Substitutions in an antibody Fv against a RapZ C-terminal domain-containing protein

The target is a RapZ C-terminal domain-containing protein from Nocardiopsis: MNTLPEDLSGLTDRGAIKVLITSFGALHQDPPSGDAITVDLTKALHNPHTDPKMRTLTGLDHAVRRHMETTPGSRAVVERTVDRVLAAMAYHDGHGELTEVHVYCQGGRHRSVWVAEETAAHLRALGIGVEVEHRHIFRGVVQP

The starting Fv, with VH and VL each numbered sequentially, is: VH: QITLKESGPTLVKPTQTLTLTCTVSGFSLADYHMHWIRQPPGKALEWLGVITRFGHTNYNAAFMSRLTITKDNSKNQVVLTMNNMDPVDTATYYCARYDSDIQYLDYWGQGTLVTVSS VL: DIQMTQSPSSLSASVGDRVTITCKASQDISNYLAWYQQKPGKAPKLLIYDASNRYTGVPDRFSGSGYGTDFTFTISSLQPEDIATYFCQQAKSPPLTFGQGTKLEIK

A model of the two together, with the target as the first chain:
Amino acid sequence: MNTLPEDLSGLTDRGAIKVLITSFGALHQDPPSGDAITVDLTKALHNPHTDPKMRTLTGLDHAVRRHMETTPGSRAVVERTVDRVLAAMAYHDGHGELTEVHVYCQGGRHRSVWVAEETAAHLRALGIGVEVEHRHIFRGVVQP
Amino acid sequence: QITLKESGPTLVKPTQTLTLTCTVSGFSLADYHMHWIRQPPGKALEWLGVITRFGHTNYNAAFMSRLTITKDNSKNQVVLTMNNMDPVDTATYYCARYDSDIQYLDYWGQGTLVTVSS
Amino acid sequence: DIQMTQSPSSLSASVGDRVTITCKASQDISNYLAWYQQKPGKAPKLLIYDASNRYTGVPDRFSGSGYGTDFTFTISSLQPEDIATYFCQQAKSPPLTFGQGTKLEIK
């Protein structure tokens, strides 16, 4: 896709929110409600939590962000998520609805936070208004 | 060392197509969005458009009918193509890197002056 | 489109002076504003992003402030190497737009 779809021409203002991205952790048993594009990371990306240097950090910290950039599959997940959002936006905006994205991993602190932030940053670079909520970023770690 | 360098013709005749190449080093085009900006003599900078790390584009509406931005990650090149050039398009053309972590342009090329005249 | 009006268009000051440059946006841009420095014949350099954050390696004498429509860029103690054109850029919505620039000279 070399340009924004024609039916997205009204979606270029970052101040007019058109996309809502919510990150969460499956282990908290507190998923966001509603119909959304769902991005399941629970088995797809290496968990930085197993690295001692990463345990107390979140997907907002530079060390985690650098780690996620080099994790196999991470770029492809972000790219696919962006493409899914762009494909959905014309329908939802035409019906007065936000395009919602739910991104989750087990704990909701690293992988899902990073994917949500990178997806949002990419959409914002295209001039699309995006709000991000990190539902479980500051909750205590839940062991399976 | 991060560098960006614009190259291409410095003189173009009216109605011709301009092609400029931005060659980058010190980073991967797969990791950063790239912008084209120009500055007409004595005027403010004008944003032309962006190509994202994944190849999506967004163009300034004033230019979108005649503007194309493409890239080749393996060659470290971003290419601006602008059709139907006019003397008012005389400007210094810049490429710039967008850092998605801070969400601003952090590195620019030094620019290349393109003159459009008969 | 969001218009950025920058003032003054040129400025002369002595080494050690406090220098202030302003930008006004035609509509609310929150804190989505950057300041750049461009020396003659050279690439622009990012100094300030999000209105007030210094970019990596930028000296402490450079600062920015503002929110909404009115923004200020300050050099606390002007140095000889600060001779340049300075310009702001809004990053709220495309098309990205720039102030017309302030040419700073040493007296």
């Amino acid at each position: 896709m070399n340009t924004l779809p024609e039916d997205l021409s009204g979606l270029t203002d970052r101040g007019a929110i058109k996309v809502l991205i919510t990150s969460f952790g499956a282990l908290h048993q507190d998923p966001p409600s509603g119909d959304a594009i769902t991005v399941d990371l629970t088995k797809a990306l290496h968990n930085p939590h197993t690295d001692p240097k990463m345990r107390t950090l979140t997907g907002l910290d530079h060390a985690v962000r650098r780690h996620m950039e080099t994790t196999p599959g991470s770029r492809a997940v972000v790219e696919r998520t962006v493409d899914r959002v762009l494909a959905a936006m014309a329908y939802h905006d035409g019906h007065g609805e936000l395009t919602e994205v739910h991104v989750y991993c087990q704990g909701g602190r690293h992988r899902s936070v990073w994917v949500a932030e990178e997806t949002a940053a990419h959409l914002r670079a295209l001039g699309i208004g995006v709000e991000v909520e990190h539902r479980h970023i500051f909750r205590g770690v839940v062991q399976p | 060392q991060i560098t960006l360098k614009e190259s291409g013709p410095t003189l173009v005749k009216p109605t011709q197509t301009l092609t400029l190449t931005c060659t980058v080093s010190g980073f991967s085009l797969a990791d950063y969005h790239m912008h084209w900006i120009r500055q007409p003599p004595g005027k403010a900078l004008e944003w032309l458009g962006v190509i994202t790390r994944f190849g999506h584009t967004n163009y300034n509406a004033a230019f979108m009918s005649r503007l194309t931005i493409t890239k080749d990650n393996s060659k470290n090149q971003v290419v601006l193509t602008m059709n139907n050039m006019d003397p008012v398009d005389t400007a210094t053309y810049y490429c710039a890197r967008y850092d998605s972590d801070i969400q601003y342009l952090d590195y620019w090329g030094q620019g290349t002056l393109v003159t459009v005249s008969s | 489109d969001i218009q950025m009006t920058q003032s003054p268009s040129s400025l002369s000051a002595s080494v050690g002076d406090r220098v202030t440059i302003t930008c006004k946006a035609s509509q609310d841009i929150s804190n989505y504003l950057a300041w750049y420095q461009q020396k003659p014949g050279k690439a622009p350099k990012l100094l300030i992003y999000d209105a007030s954050n210094r970019y990596t390696g930028v000296p402490d004498r450079f600062s920015g402030s503002g929110y909404g429509t009115d923004f200020t860029f300050t050099i606390s103690s002007l140095q000889p190497e600060d001779i340049a054109t300075y310009f702001c850029q809004q990053a709220k919505s495309p098309p990205l737009t720039f102030g017309q620039g302030t040419k700073l000279e040493i007296k």

All structures and binding effects described here are model predictions, and none should be taken as an experimental finding.

Variant 1. With VH Phe54Leu/Asp101Lys and VL Tyr32Arg, predicted binding suffers severely. In the starting design, our first baseline, VH Phe54 rests against target Arg75, Val78, Glu79 and His122, VH Asp101 forms a salt bridge with target Arg65, and VL Tyr32 grazes target Arg14. The variant cannot be placed reliably on the target, so its contacts are unknown. It removes an aromatic ring and puts positive charges near target arginines, either of which could hurt.

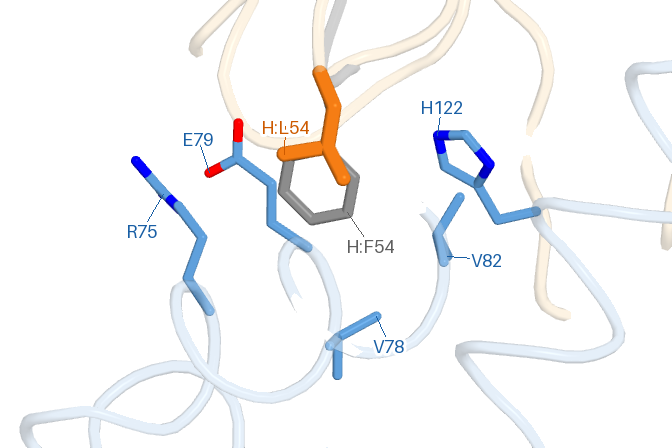
VH Phe54Leu is overlaid on the baseline pose beside target Arg75, Val78, Glu79 and His122, with the old side chain gray, the new one orange and target residues blue. Here and below, any dashes link polar atoms that lie close in one sampled model; some don't hold up in repeat predictions, and the text doesn't count them.

Variant 2. Given VH Ser100Ala and VL Tyr32His/Ser93Tyr, affinity is expected to decrease. In the baseline, VH Ser100 lightly contacts target Glu118 and Ala121, VL Tyr32 skims target Arg14, and VL Ser93 lies against target Asp13. No dependable binding geometry emerges for the variant. A bulky tyrosine may crowd the target loop around Asp13, but its effect cannot be separated from the other two.

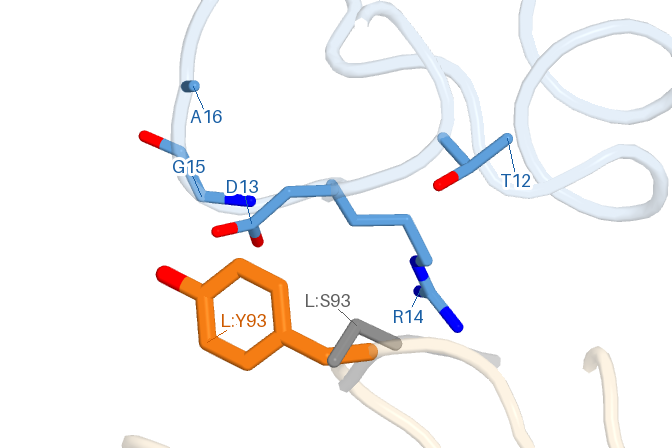
VL Ser93Tyr is overlaid on the baseline pose beside target residues Thr12 to Ala16.

Variant 3. The VH Phe54Thr variant looks, in the model, like a far worse binder than the baseline. Its position on the target is uncertain, and this time a single substitution is responsible. Threonine is short, polar and branched near the backbone, so it probably cannot fill the space that the phenyl ring occupies between target Val78, Glu79 and His122.

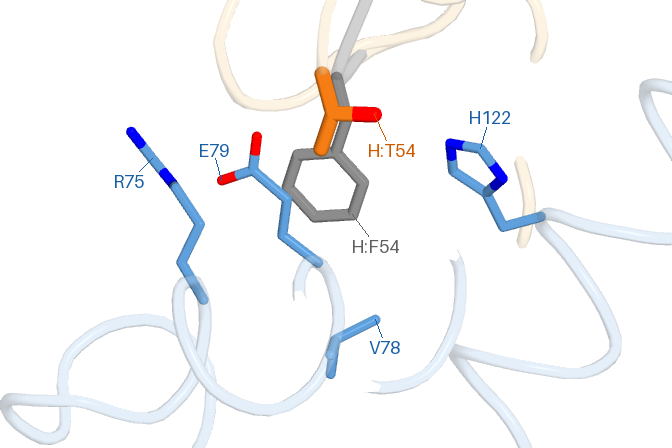
VH Phe54Thr is overlaid on the baseline pose among target Arg75, Val78, Glu79 and His122.

Variant 4. The predicted outcome of VH Gln103Glu is a gain in binding to the target. In CDR-H3, the glutamine only brushes target Arg14, Ala121 and Arg124, whereas the glutamate forms a salt bridge with Arg14. The two side chains have nearly the same shape, which points to the added charge as the cause. A close approach of like charges between VH Asp31 and target Glu69 also disappears. This variant becomes the baseline.

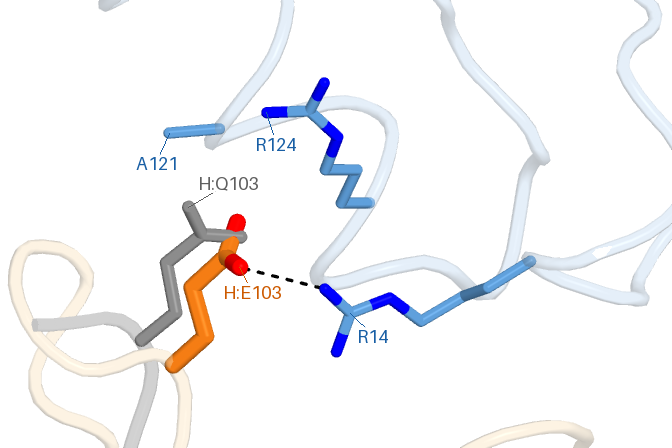
VH Gln103Glu is shown with target Arg14, Ala121 and Arg124.

Variant 5. With VH Arg53Ser/Phe54Ser/Glu103Tyr, modelled binding suffers greatly. In the baseline, VH Arg53 pairs with target Glu118 and leans on target His122, although it also sits near the like charge of target Arg75. The variant gives up that arginine, the neighbouring phenyl ring and the charge that pairs with target Arg14. No trustworthy complex results, and the loss cannot be apportioned among the three.

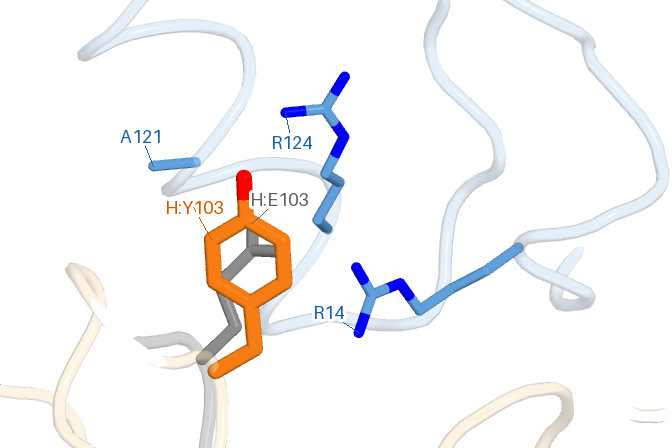
VH Glu103Tyr is overlaid on the baseline pose near target Arg14, Ala121 and Arg124.

Variant 6. In the event of VH Phe54Tyr, affinity is predicted to decrease sharply. Tyrosine adds only a hydroxyl to the ring that lies against target Val78, Glu79 and His122, yet the Fv no longer has a well-defined placement. A plausible reading is that the ring sits snugly against the target's helices, where a hydroxyl would clash or be buried without a partner. Aromatic character alone does not appear sufficient.

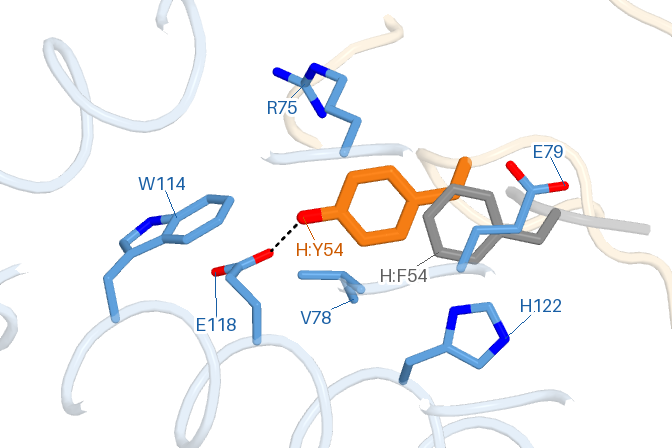
VH Phe54Tyr is shown with target Arg75, Val78, Glu79, Trp114, Glu118 and His122.

Variant 7. The variant carrying VH Val50Met/Phe54Gln and VL Lys92Tyr is modelled as a much worse binder than the baseline. Beforehand, VH Val50 just reaches target Ala125, and VL Lys92 shares a backbone hydrogen bond with target Arg14. The new contacts cannot be assigned with confidence. Given the single substitutions already seen at VH position 54, exchanging the ring for a polar amide is a likely contributor, though it is not isolated here.

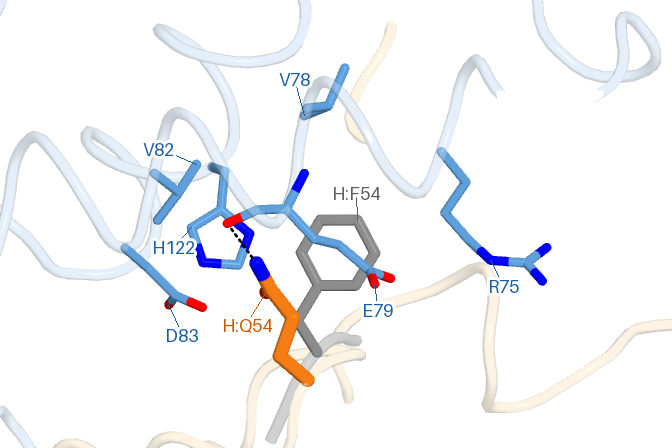
VH Phe54Gln is shown with target Arg75, Val78, Glu79, Val82, Asp83 and His122.

Variant 8. The computed outcome of VH Thr52Leu/Arg53Trp and VL Lys92Asp is a large loss of binding. In the baseline, VH Thr52 hydrogen-bonds to target His122 and nestles against it and target Leu126. A leucine side chain cannot make that bond, and tryptophan cannot replace the salt bridge from VH Arg53 to target Glu118. The VL substitution also reverses a charge near target Asp13. Any of these could matter, but the complex is too uncertain to show which.

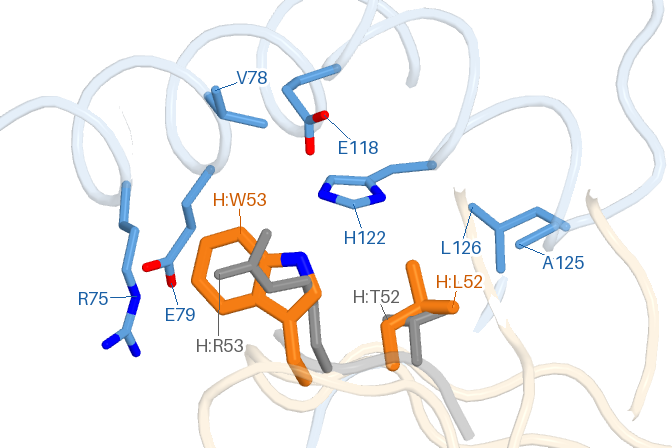
VH Thr52Leu/Arg53Trp is shown with target Arg75, Glu118, His122, Leu126 and nearby residues.

Variant 9. On the matter of VH Gly55Pro, predicted binding suffers. This CDR-H2 glycine hardly engages target Asn2, while the proline variant makes a backbone hydrogen bond to it and brings VH His56 against target Val82. These added contacts do not explain the loss. Proline restricts the backbone and might strain a turn that glycine accommodates easily.

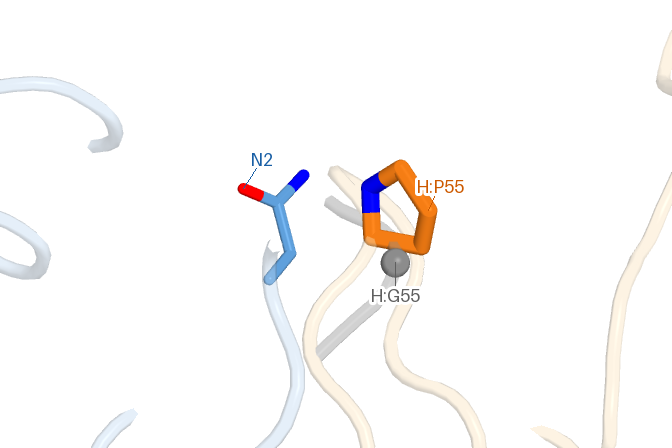
VH Gly55Pro is shown with target Asn2.

Variant 10. In the event of VL Ser93Glu, affinity is expected to decrease. The CDR-L3 serine hydrogen-bonds to the backbone of target Thr12 and lies against target Asp13. Glutamate instead settles against target Arg14, forms a salt bridge with it and hydrogen-bonds to the backbone of target Gly15. Elsewhere, VH Thr57 loses its backbone bond to target Leu4, and VH Asp31 again approaches target Glu69. Since VH Glu103 already pairs with that arginine, another acid may add too little to offset these costs.

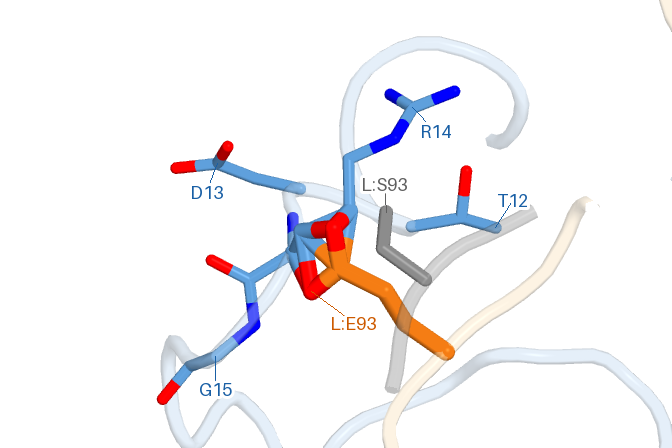
VL Ser93Glu is shown with target Thr12, Asp13, Arg14 and Gly15.

Variant 11. The VH Phe54Ile variant looks, by prediction, like a far worse binder than the baseline. The model finds no convincing way to seat it. Isoleucine is hydrophobic, but its branched shape is probably a poor replacement for a flat ring against target Val78, Glu79 and His122.

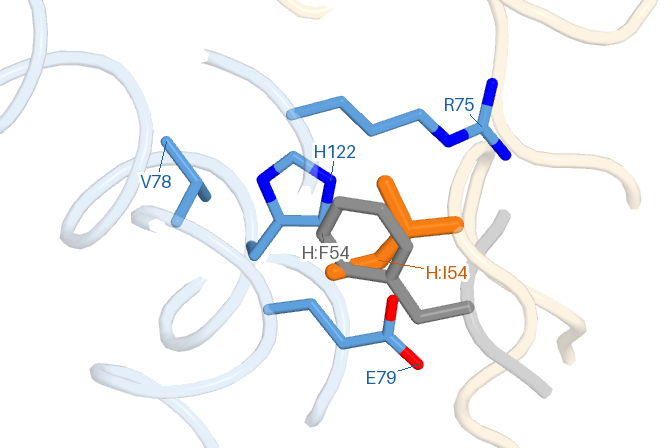
VH Phe54Ile is shown with target Arg75, Val78, Glu79 and His122.

Variant 12. The predicted outcome of VH Ala30Glu is no real change in binding. The CDR-H1 alanine makes only marginal contact with target Arg75, and glutamate extends far enough to form a salt bridge with it. Such a pair may repay little more than the cost of shedding water and ordering two flexible side chains. The substitution is not carried forward.

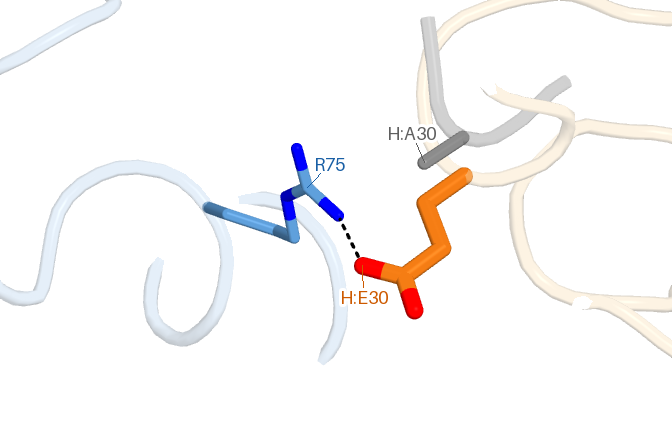
VH Ala30Glu is shown with target Arg75.

Variant 13. With VH Phe54Leu on its own, computed binding suffers. Leucine keeps the contacts with target Val78, Glu79 and His122, but VH His56 trades target Leu86 for Val82, and VH Asp31 comes near the like charge of target Glu69. The loss is milder than with threonine, tyrosine or isoleucine. Leucine is nonpolar and branches at the same carbon as phenylalanine, so it may mimic the ring in part while filling the site less well.

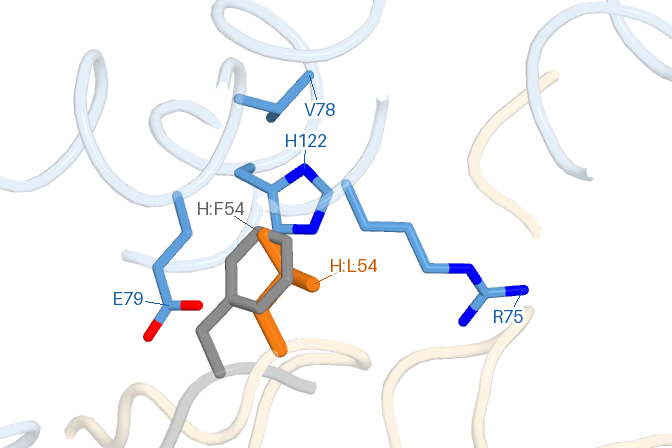
VH Phe54Leu is shown with target Arg75, Val78, Glu79 and His122.

Variant 14. Given VH Arg53Ser/Ser100Val/Glu103Tyr, affinity is predicted to fall steeply. VH Ser100 has no consistent target contact in the baseline, but the other two substitutions remove the charges that pair with target Glu118 and Arg14. The variant has no reliable bound arrangement. VH Phe54 is intact here, unlike in variant 5, which suggests that the ring cannot hold the interface unaided.

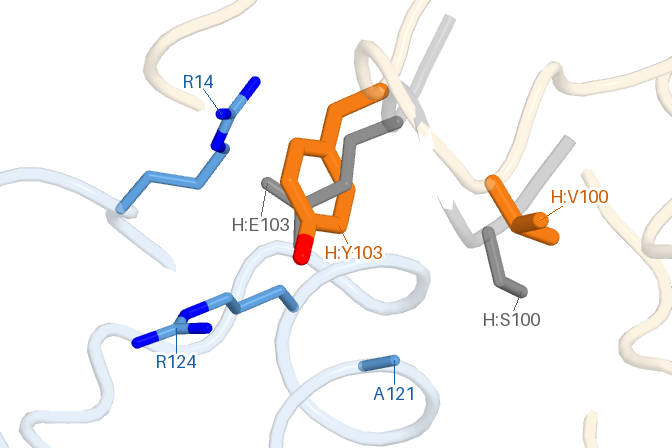
VH Ser100Val/Glu103Tyr is shown with target Arg14, Ala121 and Arg124.

Variant 15. The variant carrying VH Glu103Gln and VL Ser93Lys/Pro94Phe is modelled as a better binder than the baseline. VL Pro94 touches target Thr12 and Gly127; phenylalanine keeps both contacts, reaches target Leu126 and gains a backbone hydrogen bond with Thr12. VL Lys93 stays against target Asp13 but lacks the serine's bond to target Thr12. VH Gln103 lies along target Arg14, with a hydrogen bond replacing the salt bridge. Because this reverses the favorable substitution of variant 4, the gain probably comes from the VL pair, perhaps through the ring's broader packing, though neither is tested alone. All three substitutions enter the baseline.

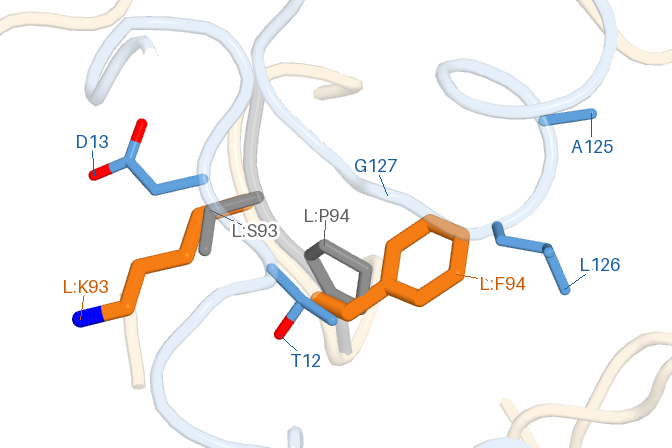
VL Ser93Lys/Pro94Phe is shown with target Thr12, Asp13, Ala125, Leu126 and Gly127.

Variant 16. The computed outcome of VH Ser100Leu/Asp101Trp and VL Lys92Tyr is a large loss of binding. VH Trp101 lies against target His62 and Arg65 but forfeits the aspartate's salt bridge to Arg65. VL Lys92, which in this baseline has a salt bridge with target Asp13 and a backbone bond with target Arg14, gives way to a tyrosine that only skims that loop. VH position 100 exchanges a faint contact with target Ala121 for one with Arg65. Elsewhere, VL Phe94 reaches target Ala125, and VH Arg53 leaves target His122. The added bulk seems a poor trade for the lost charge pairs.

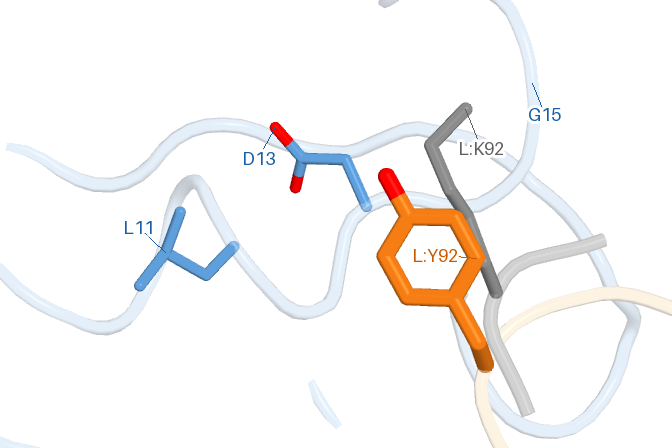
VL Lys92Tyr is shown with target Leu11, Asp13 and Gly15.

Variant 17. With VH Asp31Leu/Gly55Ser/Gln103Glu, predicted binding improves. VH Glu103 regains the salt bridge to target Arg14 in place of glutamine's hydrogen bond and packing. VH Leu31 gives up the aspartate's salt bridge with target Arg75 and rests against target Glu69, where a neutral side chain risks no charge repulsion. VH Ser55, like the glycine, only grazes target Asn2. Variant 4 supports a role for the glutamate, but the individual contributions here are unknown. This variant becomes the baseline.

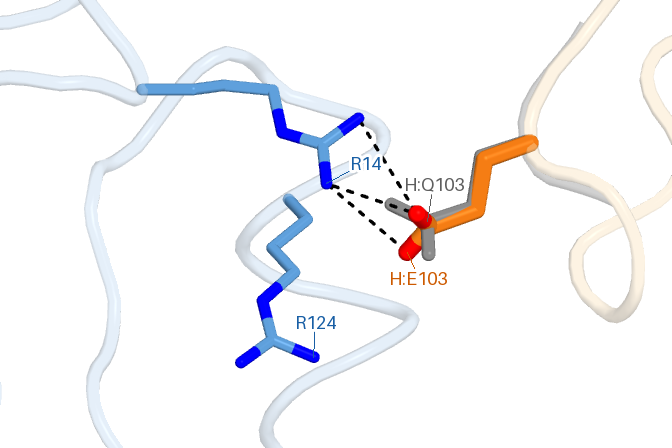
VH Gln103Glu is shown with target Arg14 and Arg124.

The best design overall is variant 17, which is predicted to bind far better than the starting Fv and has a confidently modelled interface. It differs from the start by VH Asp31Leu/Gly55Ser/Gln103Glu and VL Ser93Lys/Pro94Phe.

Its sequence is: VH: QITLKESGPTLVKPTQTLTLTCTVSGFSLALYHMHWIRQPPGKALEWLGVITRFSHTNYNAAFMSRLTITKDNSKNQVVLTMNNMDPVDTATYYCARYDSDIEYLDYWGQGTLVTVSS VL: DIQMTQSPSSLSASVGDRVTITCKASQDISNYLAWYQQKPGKAPKLLIYDASNRYTGVPDRFSGSGYGTDFTFTISSLQPEDIATYFCQQAKKFPLTFGQGTKLEIK

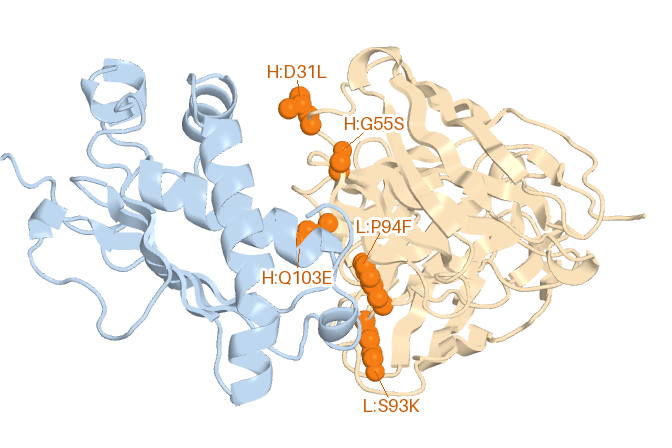
The whole final complex is shown with the target pale blue, the Fv pale orange and the side chains that differ from the start as orange spheres.

Against this target, the predictions favor a CDR-H2 that fits closely to the helical surface around target His122. The clearest preference is for phenylalanine at VH position 54, where leucine is worse and threonine, isoleucine and tyrosine are far worse. Around it, the modelled interface uses the small hydrogen-bonding VH Thr52 at target His122, the positive VH Arg53 at target Glu69 and Glu118, and VH His56 at target Asp83. The backbone of VH Thr57 pairs with target Asn2 and Leu4, while VH His33 and Tyr98 cover target Ala125. These supporting roles rest on contacts and combined substitutions rather than individual tests.

The predictions also favor complementary charges: an acid at VH position 103 for target Arg14 and, on less direct evidence, an acid at VH position 101 for target Arg65 and a lysine at VL position 92 for target Asp13. VL Lys93, the aromatic VL Phe94 near target Leu126, the nonpolar VH Leu31 and VH Ser55 are favored as parts of combinations. The predictions argue against proline at VH position 55, glutamate at VL position 93, and combinations that replace the paired charges with bulky aromatics. A new salt bridge does not by itself ensure better predicted binding, so each should be weighed against the contacts it displaces.